# Designing a nanobody against a signal-transduction protein from Betaproteobacteria

Target sequence: MNTKLVSGIDATTRSRLVTVGVDTLLVEVAKLLSDTQISLVVVCDPNGAMVGIITKTNIVQQIGHCRGTGCTRAAAELMVRDVTYCRPSDRLPDVLSMMAKRGFVHIPVVDDHSKPLGVVNARDALRALFAEEEYEESLLRDYVMGIGYR

Starting nanobody, numbered sequentially along the chain: QVQLQESGGGLVQAGGSLRLSCAASEHTSSIYNMGWFRQAPGKEREFVAAILLNVNYTYYADSVKGRFTISRDNAKRTQYLQMSSLKPEDTAVYYCAANDFMLYSKSVENFDYWGQGTQVTVSS

This is the structural model for those sequences.
Amino acid sequence: MNTKLVSGIDATTRSRLVTVGVDTLLVEVAKLLSDTQISLVVVCDPNGAMVGIITKTNIVQQIGHCRGTGCTRAAAELMVRDVTYCRPSDRLPDVLSMMAKRGFVHIPVVDDHSKPLGVVNARDALRALFAEEEYEESLLRDYVMGIGYR
Amino acid sequence: QVQLQESGGGLVQAGGSLRLSCAASEHTSSIYNMGWFRQAPGKEREFVAAILLNVNYTYYADSVKGRFTISRDNAKRTQYLQMSSLKPEDTAVYYCAANDFMLYSKSVENFDYWGQGTQVTVSS
Repeated sequence: MNTKLVSGIDATTRSRLVTVGVDTLLVEVAKLLSDTQISLVVVCDPNGAMVGIITKTNIVQQIGHCRGTGCTRAAAELMVRDVTYCRPSDRLPDVLSMMAKRGFVHIPVVDDHSKPLGVVNARDALRALFAEEEYEESLLRDYVMGIGYR
Repeated sequence: QVQLQESGGGLVQAGGSLRLSCAASEHTSSIYNMGWFRQAPGKEREFVAAILLNVNYTYYADSVKGRFTISRDNAKRTQYLQMSSLKPEDTAVYYCAANDFMLYSKSVENFDYWGQGTQVTVSS
């Protein structure tokens, strides 16, 4: 009974991670999000610990309230501080279920010191679980068919 | 440890072009942001350009935007800074820099690995 952990997709979750400092200007975060395929940045303090996140939705909301130079605010002023996250040791099916129930498409992965390690995307988690199930089904089918030289 | 080695500096006339190279000598795969800083005499080291390698995102200081282009050859583990429309105020020692964390930053203190620097002099 193998349960895939978040750490089992480290390469994928790491490839989605971008962090910014608390003093990074919101306009710089917006450009980063608009020019890449990522939808979430993690905001870190000077020690590298996560203190918040900024999503494309947060940027759109802020743009609707801009008045000229008011868009030069720092990331820390607008970030979501109550962040839902997971750990490398969390079970991937449990994380995906929580994401689906609460409507999250992305959540950060952090270590025991709140350092960001990656970002879980719901699609990537689903793909990883399907690949595991497909492999187990292949092994079971070979057993049932009596194919012995494998 | 990552070792960075710059090349390509020199003397060039205003309006000219120059291409800097930075080769990373090390086999660790932990480098995530690579960039260029510069330091003119009597001034602090300032950000020029960088690239977040995992998302292939390039970003620039306002003073060089549109004139400088950063690029990367992953097979050679080499990054390049193509400098065009050079001005006398671009005269500085140029440093290649890197960090091993996926951090968007323009700040000197957020880069852990540094080259020795290469002099660029733009004459009028």

Every structure and every effect on binding described here is a computer prediction, and none has been measured.

## Side chains in CDR1 and CDR3

What does Y32->L do in the binder's CDR1? Predicted affinity is about level with that of the template, the best design so far, which here is the starting nanobody. The tyrosine rests against R14 in a target helix, and leucine does the same. This contact apparently needs neither a ring nor a hydroxyl. The template keeps Y32.

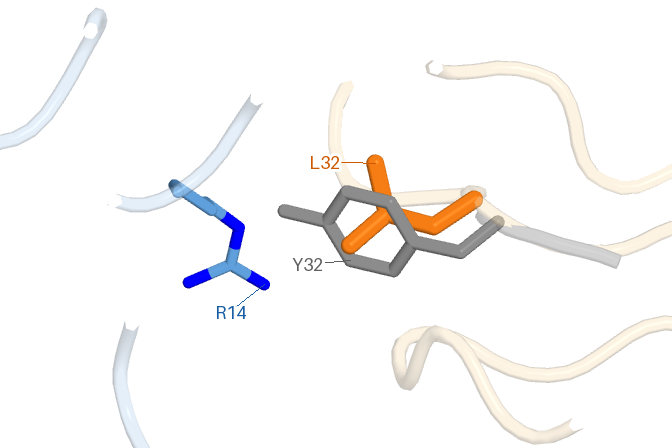
Y32->L beside target R14, with the old side chain in gray, the new one in orange and target residues in blue. Each close-up shows one of several predicted models, with close polar atoms joined by dashes; the discussion ignores those that don't recur across predictions.

How does the binder respond to F101->H in CDR3? Predicted affinity rises, and the variant becomes the template. The phenylalanine lies against target T19 and P116, whereas the smaller, more polar histidine has no lasting contact with the target. The contacts do not explain the gain, though they suggest that the phenylalanine's packing is dispensable.

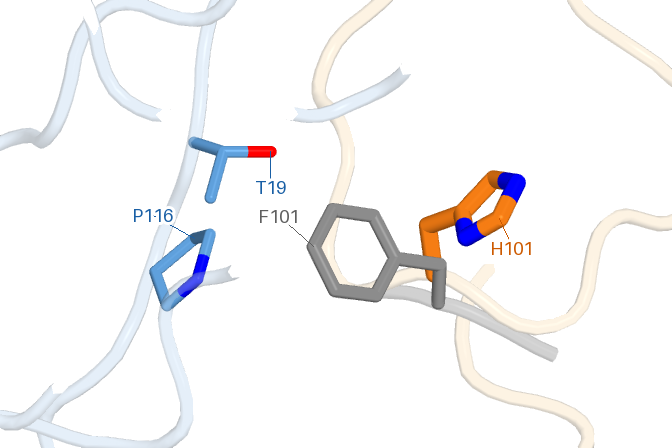
F101->H with target T19 and P116.

## CDR2 and the target surface from R14 to I38

What follows from Y57->I in CDR2? Predicted affinity falls, so Y57 stays. The tyrosine covers target L32, D35 and T36, at the end of a helix and the start of a loop, while isoleucine touches T36 and I38. Nearby, binder V55 trades target T36 for S15 and R16, and binder Y104 loses its packing against target T24 and E28. The shorter, branched side chain seems to let the binder settle differently.

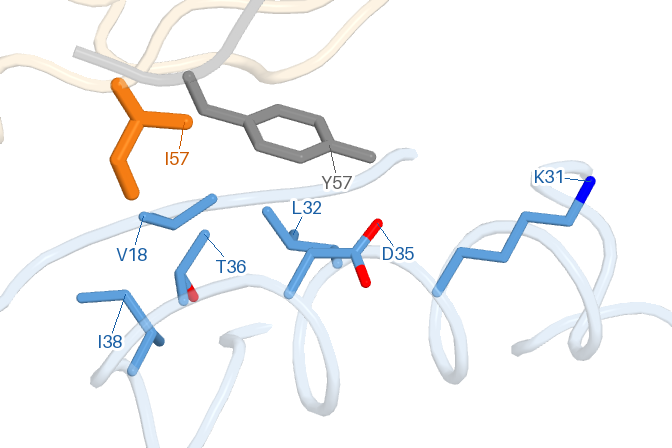
Y57->I with target K31, L32, D35, T36 and I38.

What about N54->F + K106->V, in CDR2 and CDR3? The pair brings a steep fall in predicted affinity and is dropped. Binder N54 hydrogen-bonds to the backbone of target R14 and L17. Phenylalanine has no polar group to do this and simply leans on target S15. Binder K106 only grazes target E28, and valine makes no stable contact. Binder M102 also comes away from target R14 and L17. The lost hydrogen bonds are a plausible cause, but the two edits cannot be separated.

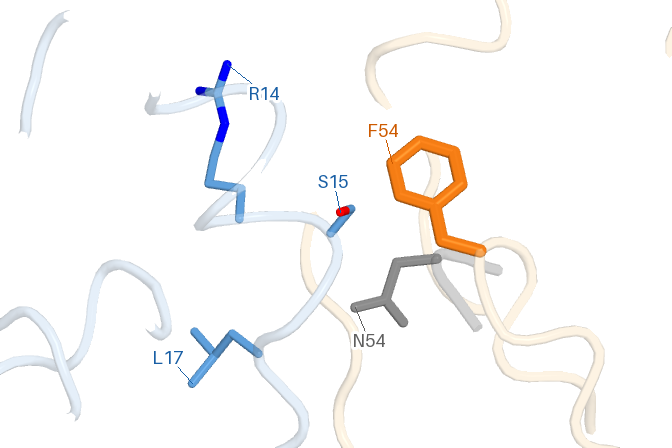
N54->F with target R14, S15 and L17.

How does Y57->E fare? Predicted affinity falls sharply, and the template is unchanged. With the tyrosine gone from target L32, D35 and T36, the binder can no longer be placed reliably. Glutamate removes a broad packing surface and would bring a negative charge near target D35, and either could contribute.

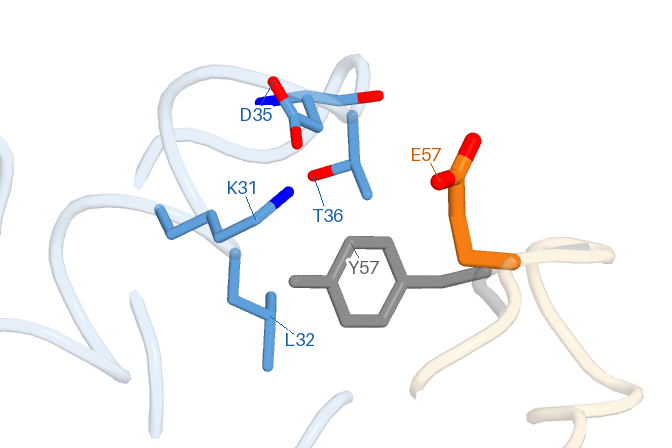
Y57->E laid onto the template's pose, with target K31, L32, D35 and T36.

## Aromatic positions and their neighbours

What happens with Y104->K in CDR3? There is a large fall in predicted affinity, and Y104 is retained. The tyrosine makes a backbone-to-backbone hydrogen bond with target T19, nestles among V20, T24, E28 and L32, and hydrogen-bonds to E28. Lysine keeps the backbone bond, but its side chain meets only L32, forming no salt bridge with E28. A new hydrogen bond from the backbone of binder L103 to target T19 does not compensate. A slender chain probably cannot fill the space the ring occupies.

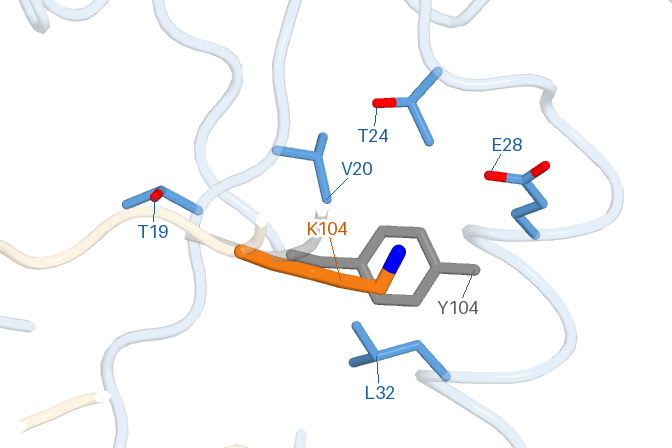
Y104->K with target T19, V20, T24, E28 and L32.

Does Y32->W in CDR1 make a difference? Predicted affinity hardly moves, and the template keeps its tyrosine. The larger tryptophan only brushes target R14, where tyrosine rests against it, and binder M102 loses its own contact with R14. With leucine and tryptophan both tolerated, binder position 32 seems to have little influence.

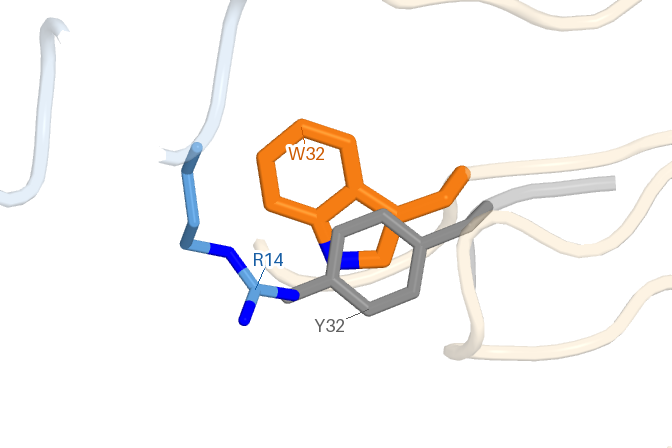
Y32->W beside target R14.

What is the effect of L52->R + Y57->H, both in CDR2? Predicted affinity falls a long way, and neither edit is kept. In the template, binder L52 sits against V18 in a target strand, and binder Y57 against target L32, D35 and T36. The variant has no dependable binding position. A charge beside a hydrophobic valine and a smaller ring at position 57 could each be costly.

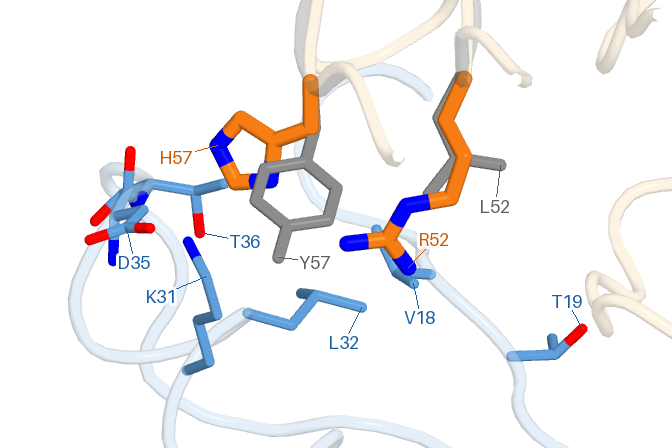
L52->R + Y57->H laid onto the template's pose, with target V18, L32, D35 and T36.

And Y57->P + Y104->F? The variant is set aside after a heavy fall in predicted affinity. How it would sit on the target is uncertain, so no new contacts can be described. Proline removes the ring that covers target L32, D35 and T36 and constrains the CDR2 backbone. Phenylalanine lacks the hydroxyl needed for the hydrogen bond to target E28. Because the edits come together, the value of that hydroxyl remains unknown.

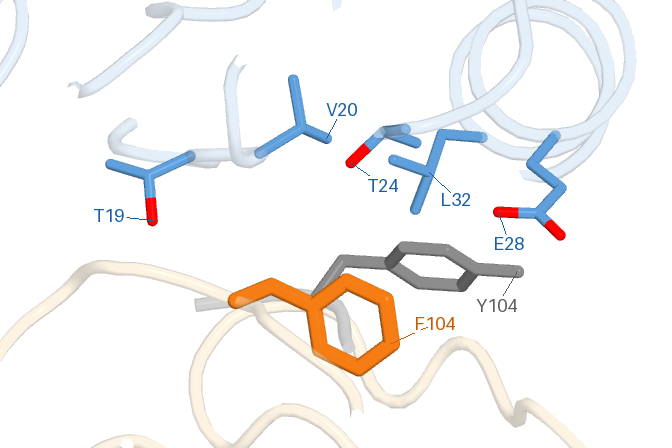
Y104->F with target T19, V20, T24, E28 and L32.

Where does Y104->R leave the binder? Predicted affinity falls, though less than with lysine, and Y104 stays. Arginine preserves the backbone bond to target T19, lies against V20 and E28, and forms a salt bridge with E28. It gives up the tyrosine's contacts with target T24 and L32. The charge pairing may soften the loss, but both basic residues suggest that this site prefers the ring's wider coverage.

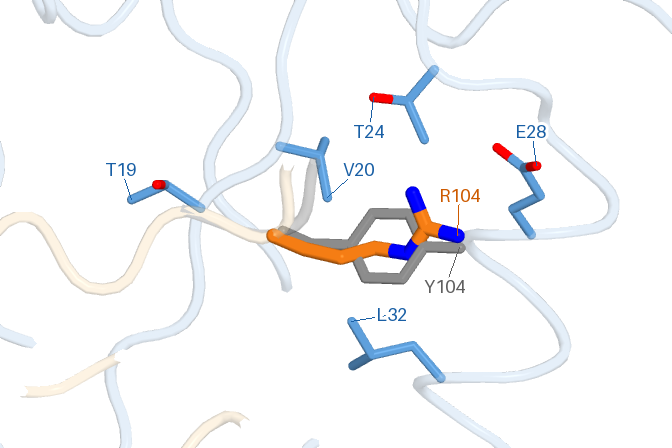
Y104->R with target T19, V20, T24, E28 and L32.

What does Y57->N bring? It produces a sharp fall in predicted affinity and is not carried forward. The tyrosine's packing against target L32, D35 and T36 gives way to a complex too uncertain to interpret. Asparagine is neutral, so charge repulsion cannot account for every loss at this position. The missing aromatic surface is a likelier common cause.

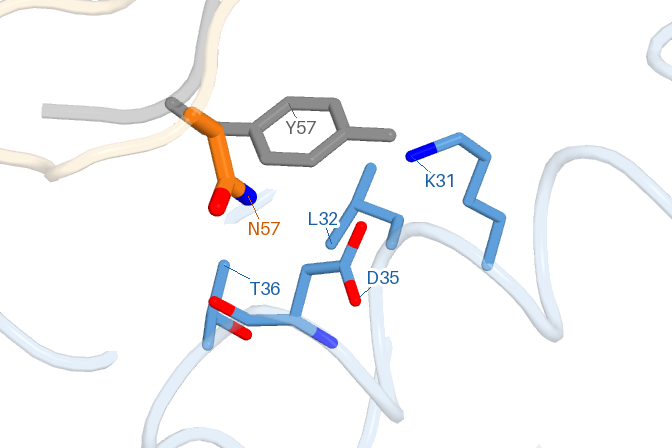
Y57->N laid onto the template's pose, with target K31, L32, D35 and T36.

How does N54->A + Y57->R compare with the template? Predicted affinity falls far below it, and both edits are discarded. No convincing arrangement of the complex emerges. Alanine cannot make the asparagine's hydrogen bonds to the backbone of target R14 and L17. Arginine could in principle pair with target D35, but nothing shows that it does. Since other replacements of binder Y57 are costly alone, this variant says little about alanine at 54.

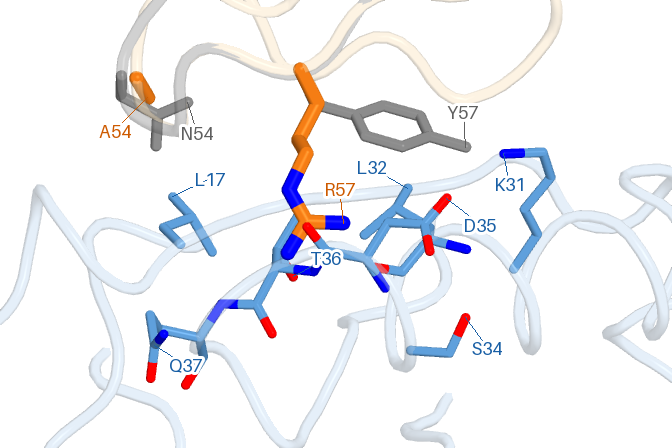
N54->A + Y57->R laid onto the template's pose, with target L17, K31, L32, D35 and T36.

## Around the target strand at V18 and T19

What comes of N54->H + M102->F, in CDR2 and CDR3? Predicted affinity rises, and both edits join the template. Histidine keeps the asparagine's hydrogen bond to the backbone of target L17, gives up the one to R14, and rests against S15. Phenylalanine, like methionine, lies against target R14 and L17 and pairs backbone to backbone with T19, although a further hydrogen bond to T19 disappears. Histidine's combination of a ring and polar nitrogens may help, as may a firmer hydrophobic side chain at 102. Neither edit can be credited alone.

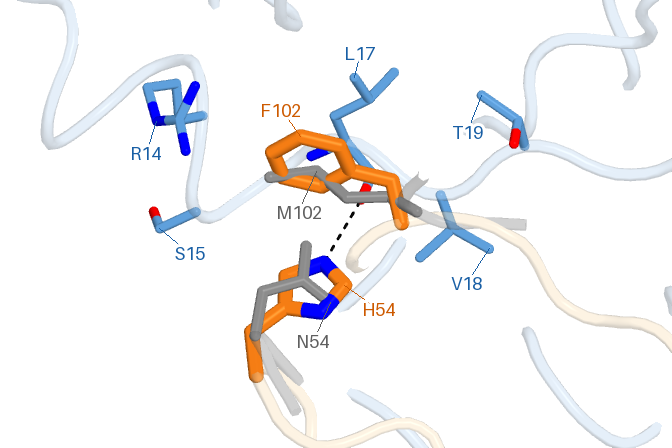
N54->H + M102->F with target R14, S15, L17, V18 and T19.

What about L52->Q + F102->W? Predicted affinity falls steeply, so the template stands. It has binder L52 against target V18 and binder F102 against target R14 and L17, whereas the variant's placement is unresolved. Glutamine brings a polar group to a hydrophobic contact, and tryptophan may be too bulky to preserve the backbone pairing with target T19. Either or both could be responsible.

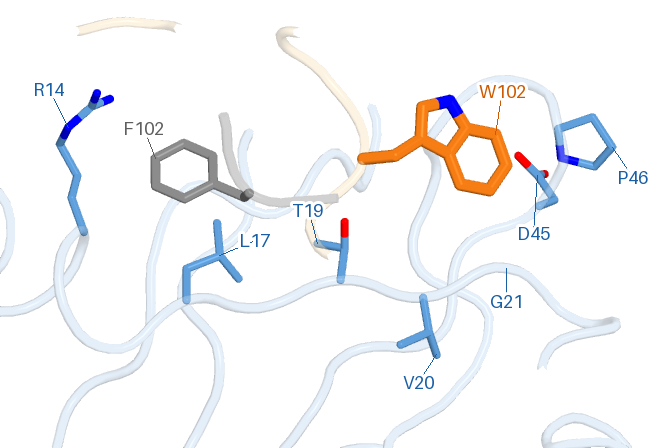
F102->W laid onto the template's pose, with target R14, L17, T19 and V20.

## The rim and the centre of the interface

Does T28->S in the binder's CDR1 matter? Predicted affinity is essentially unchanged, and T28 remains. Neither threonine nor serine is in regular contact with the target, so removing a methyl group here probably leaves the interface undisturbed.

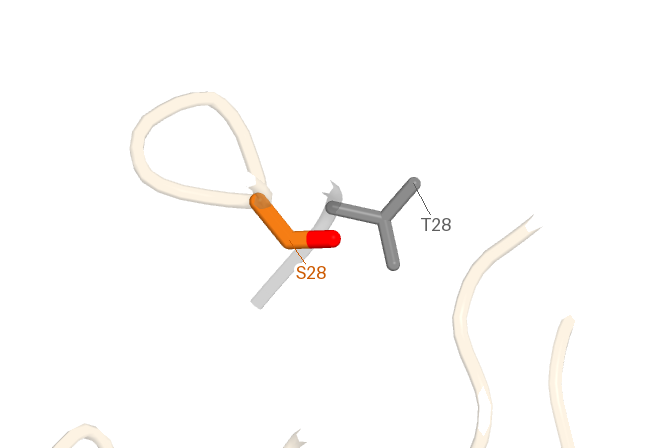
T28->S in the binder, with no target residue close enough to be drawn.

What does S107->K do in CDR3? It gives a rise in predicted affinity, making this variant the template. Serine has no sustained contact with the target, but the longer, positively charged lysine forms a salt bridge with D23 in a target loop. This is the likely source of the gain. Unlike lysine at binder position 104, it adds charge without sacrificing an existing contact.

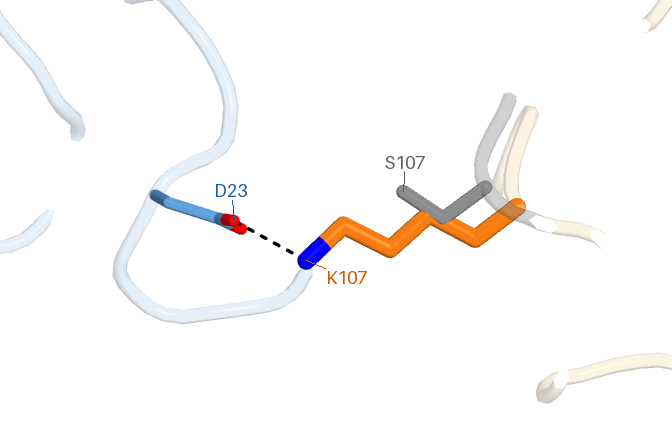
S107->K with target D23.

How does Y57->L + F102->S turn out? Predicted affinity falls markedly, by a wide margin, and the pair is dropped. Binder Y57 now spans target K31, L32, D35 and T36, of which leucine reaches only L32 and T36. Serine at 102 keeps target L17 and the backbone pairing with T19, adding another hydrogen bond to T19, but loses the phenylalanine's contact with R14. Binder K106 gains a salt bridge with target E28. The new polar contacts apparently cannot offset the lost packing, though each edit's share is unknown.

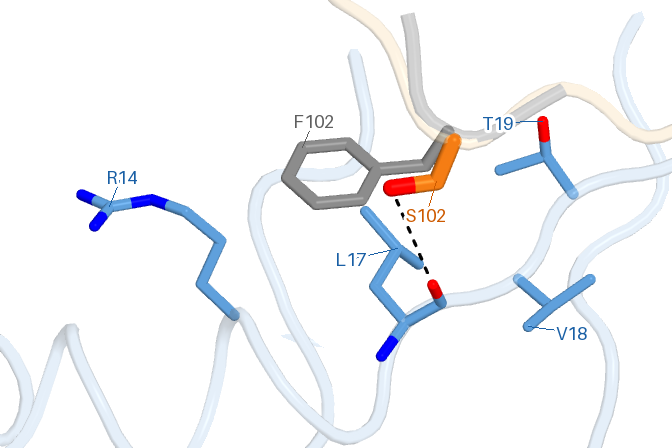
F102->S with target R14, L17, V18 and T19.

## What this target wants from a binder

The best design carries N54->H + F101->H + M102->F + S107->K. Its predicted affinity is far above that of the starting nanobody, and its interface is modelled with confidence.

Final sequence: QVQLQESGGGLVQAGGSLRLSCAASEHTSSIYNMGWFRQAPGKEREFVAAILLHVNYTYYADSVKGRFTISRDNAKRTQYLQMSSLKPEDTAVYYCAANDHFLYSKKVENFDYWGQGTQVTVSS

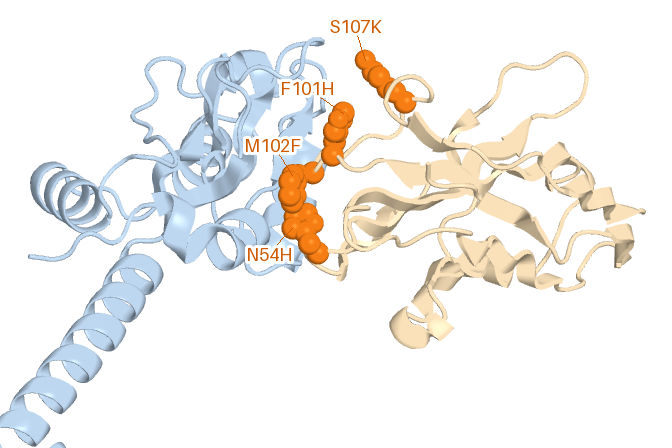
The final complex, with the target in pale blue, the binder in pale orange and side chains that differ from the start as orange spheres.

The predictions favor a CDR3 backbone paired with target T19 through binder positions 102 and 104, with L103 lying over target T19 and V20. They favor tyrosine at binder 104, filling the site around target V20, T24, E28 and L32, and at binder 57, covering target K31, L32, D35 and T36. Every variant that replaces either tyrosine loses predicted affinity.

Histidine at binder 54, bonding to the backbone of target L17, is favored together with phenylalanine at 102, against target R14 and L17. Binder L52 and V55 provide hydrophobic cover for target V18. Polar replacements of L52 look risky, although they appear only alongside other edits.

At the rim, the predictions favor lysine at binder 107 for target D23 and, for unclear reasons, histidine at 101. Binder positions 28 and 32 tolerate the edits tried. Above all, the predictions argue against trading either central tyrosine for a smaller or charged side chain, even one that offers a salt bridge.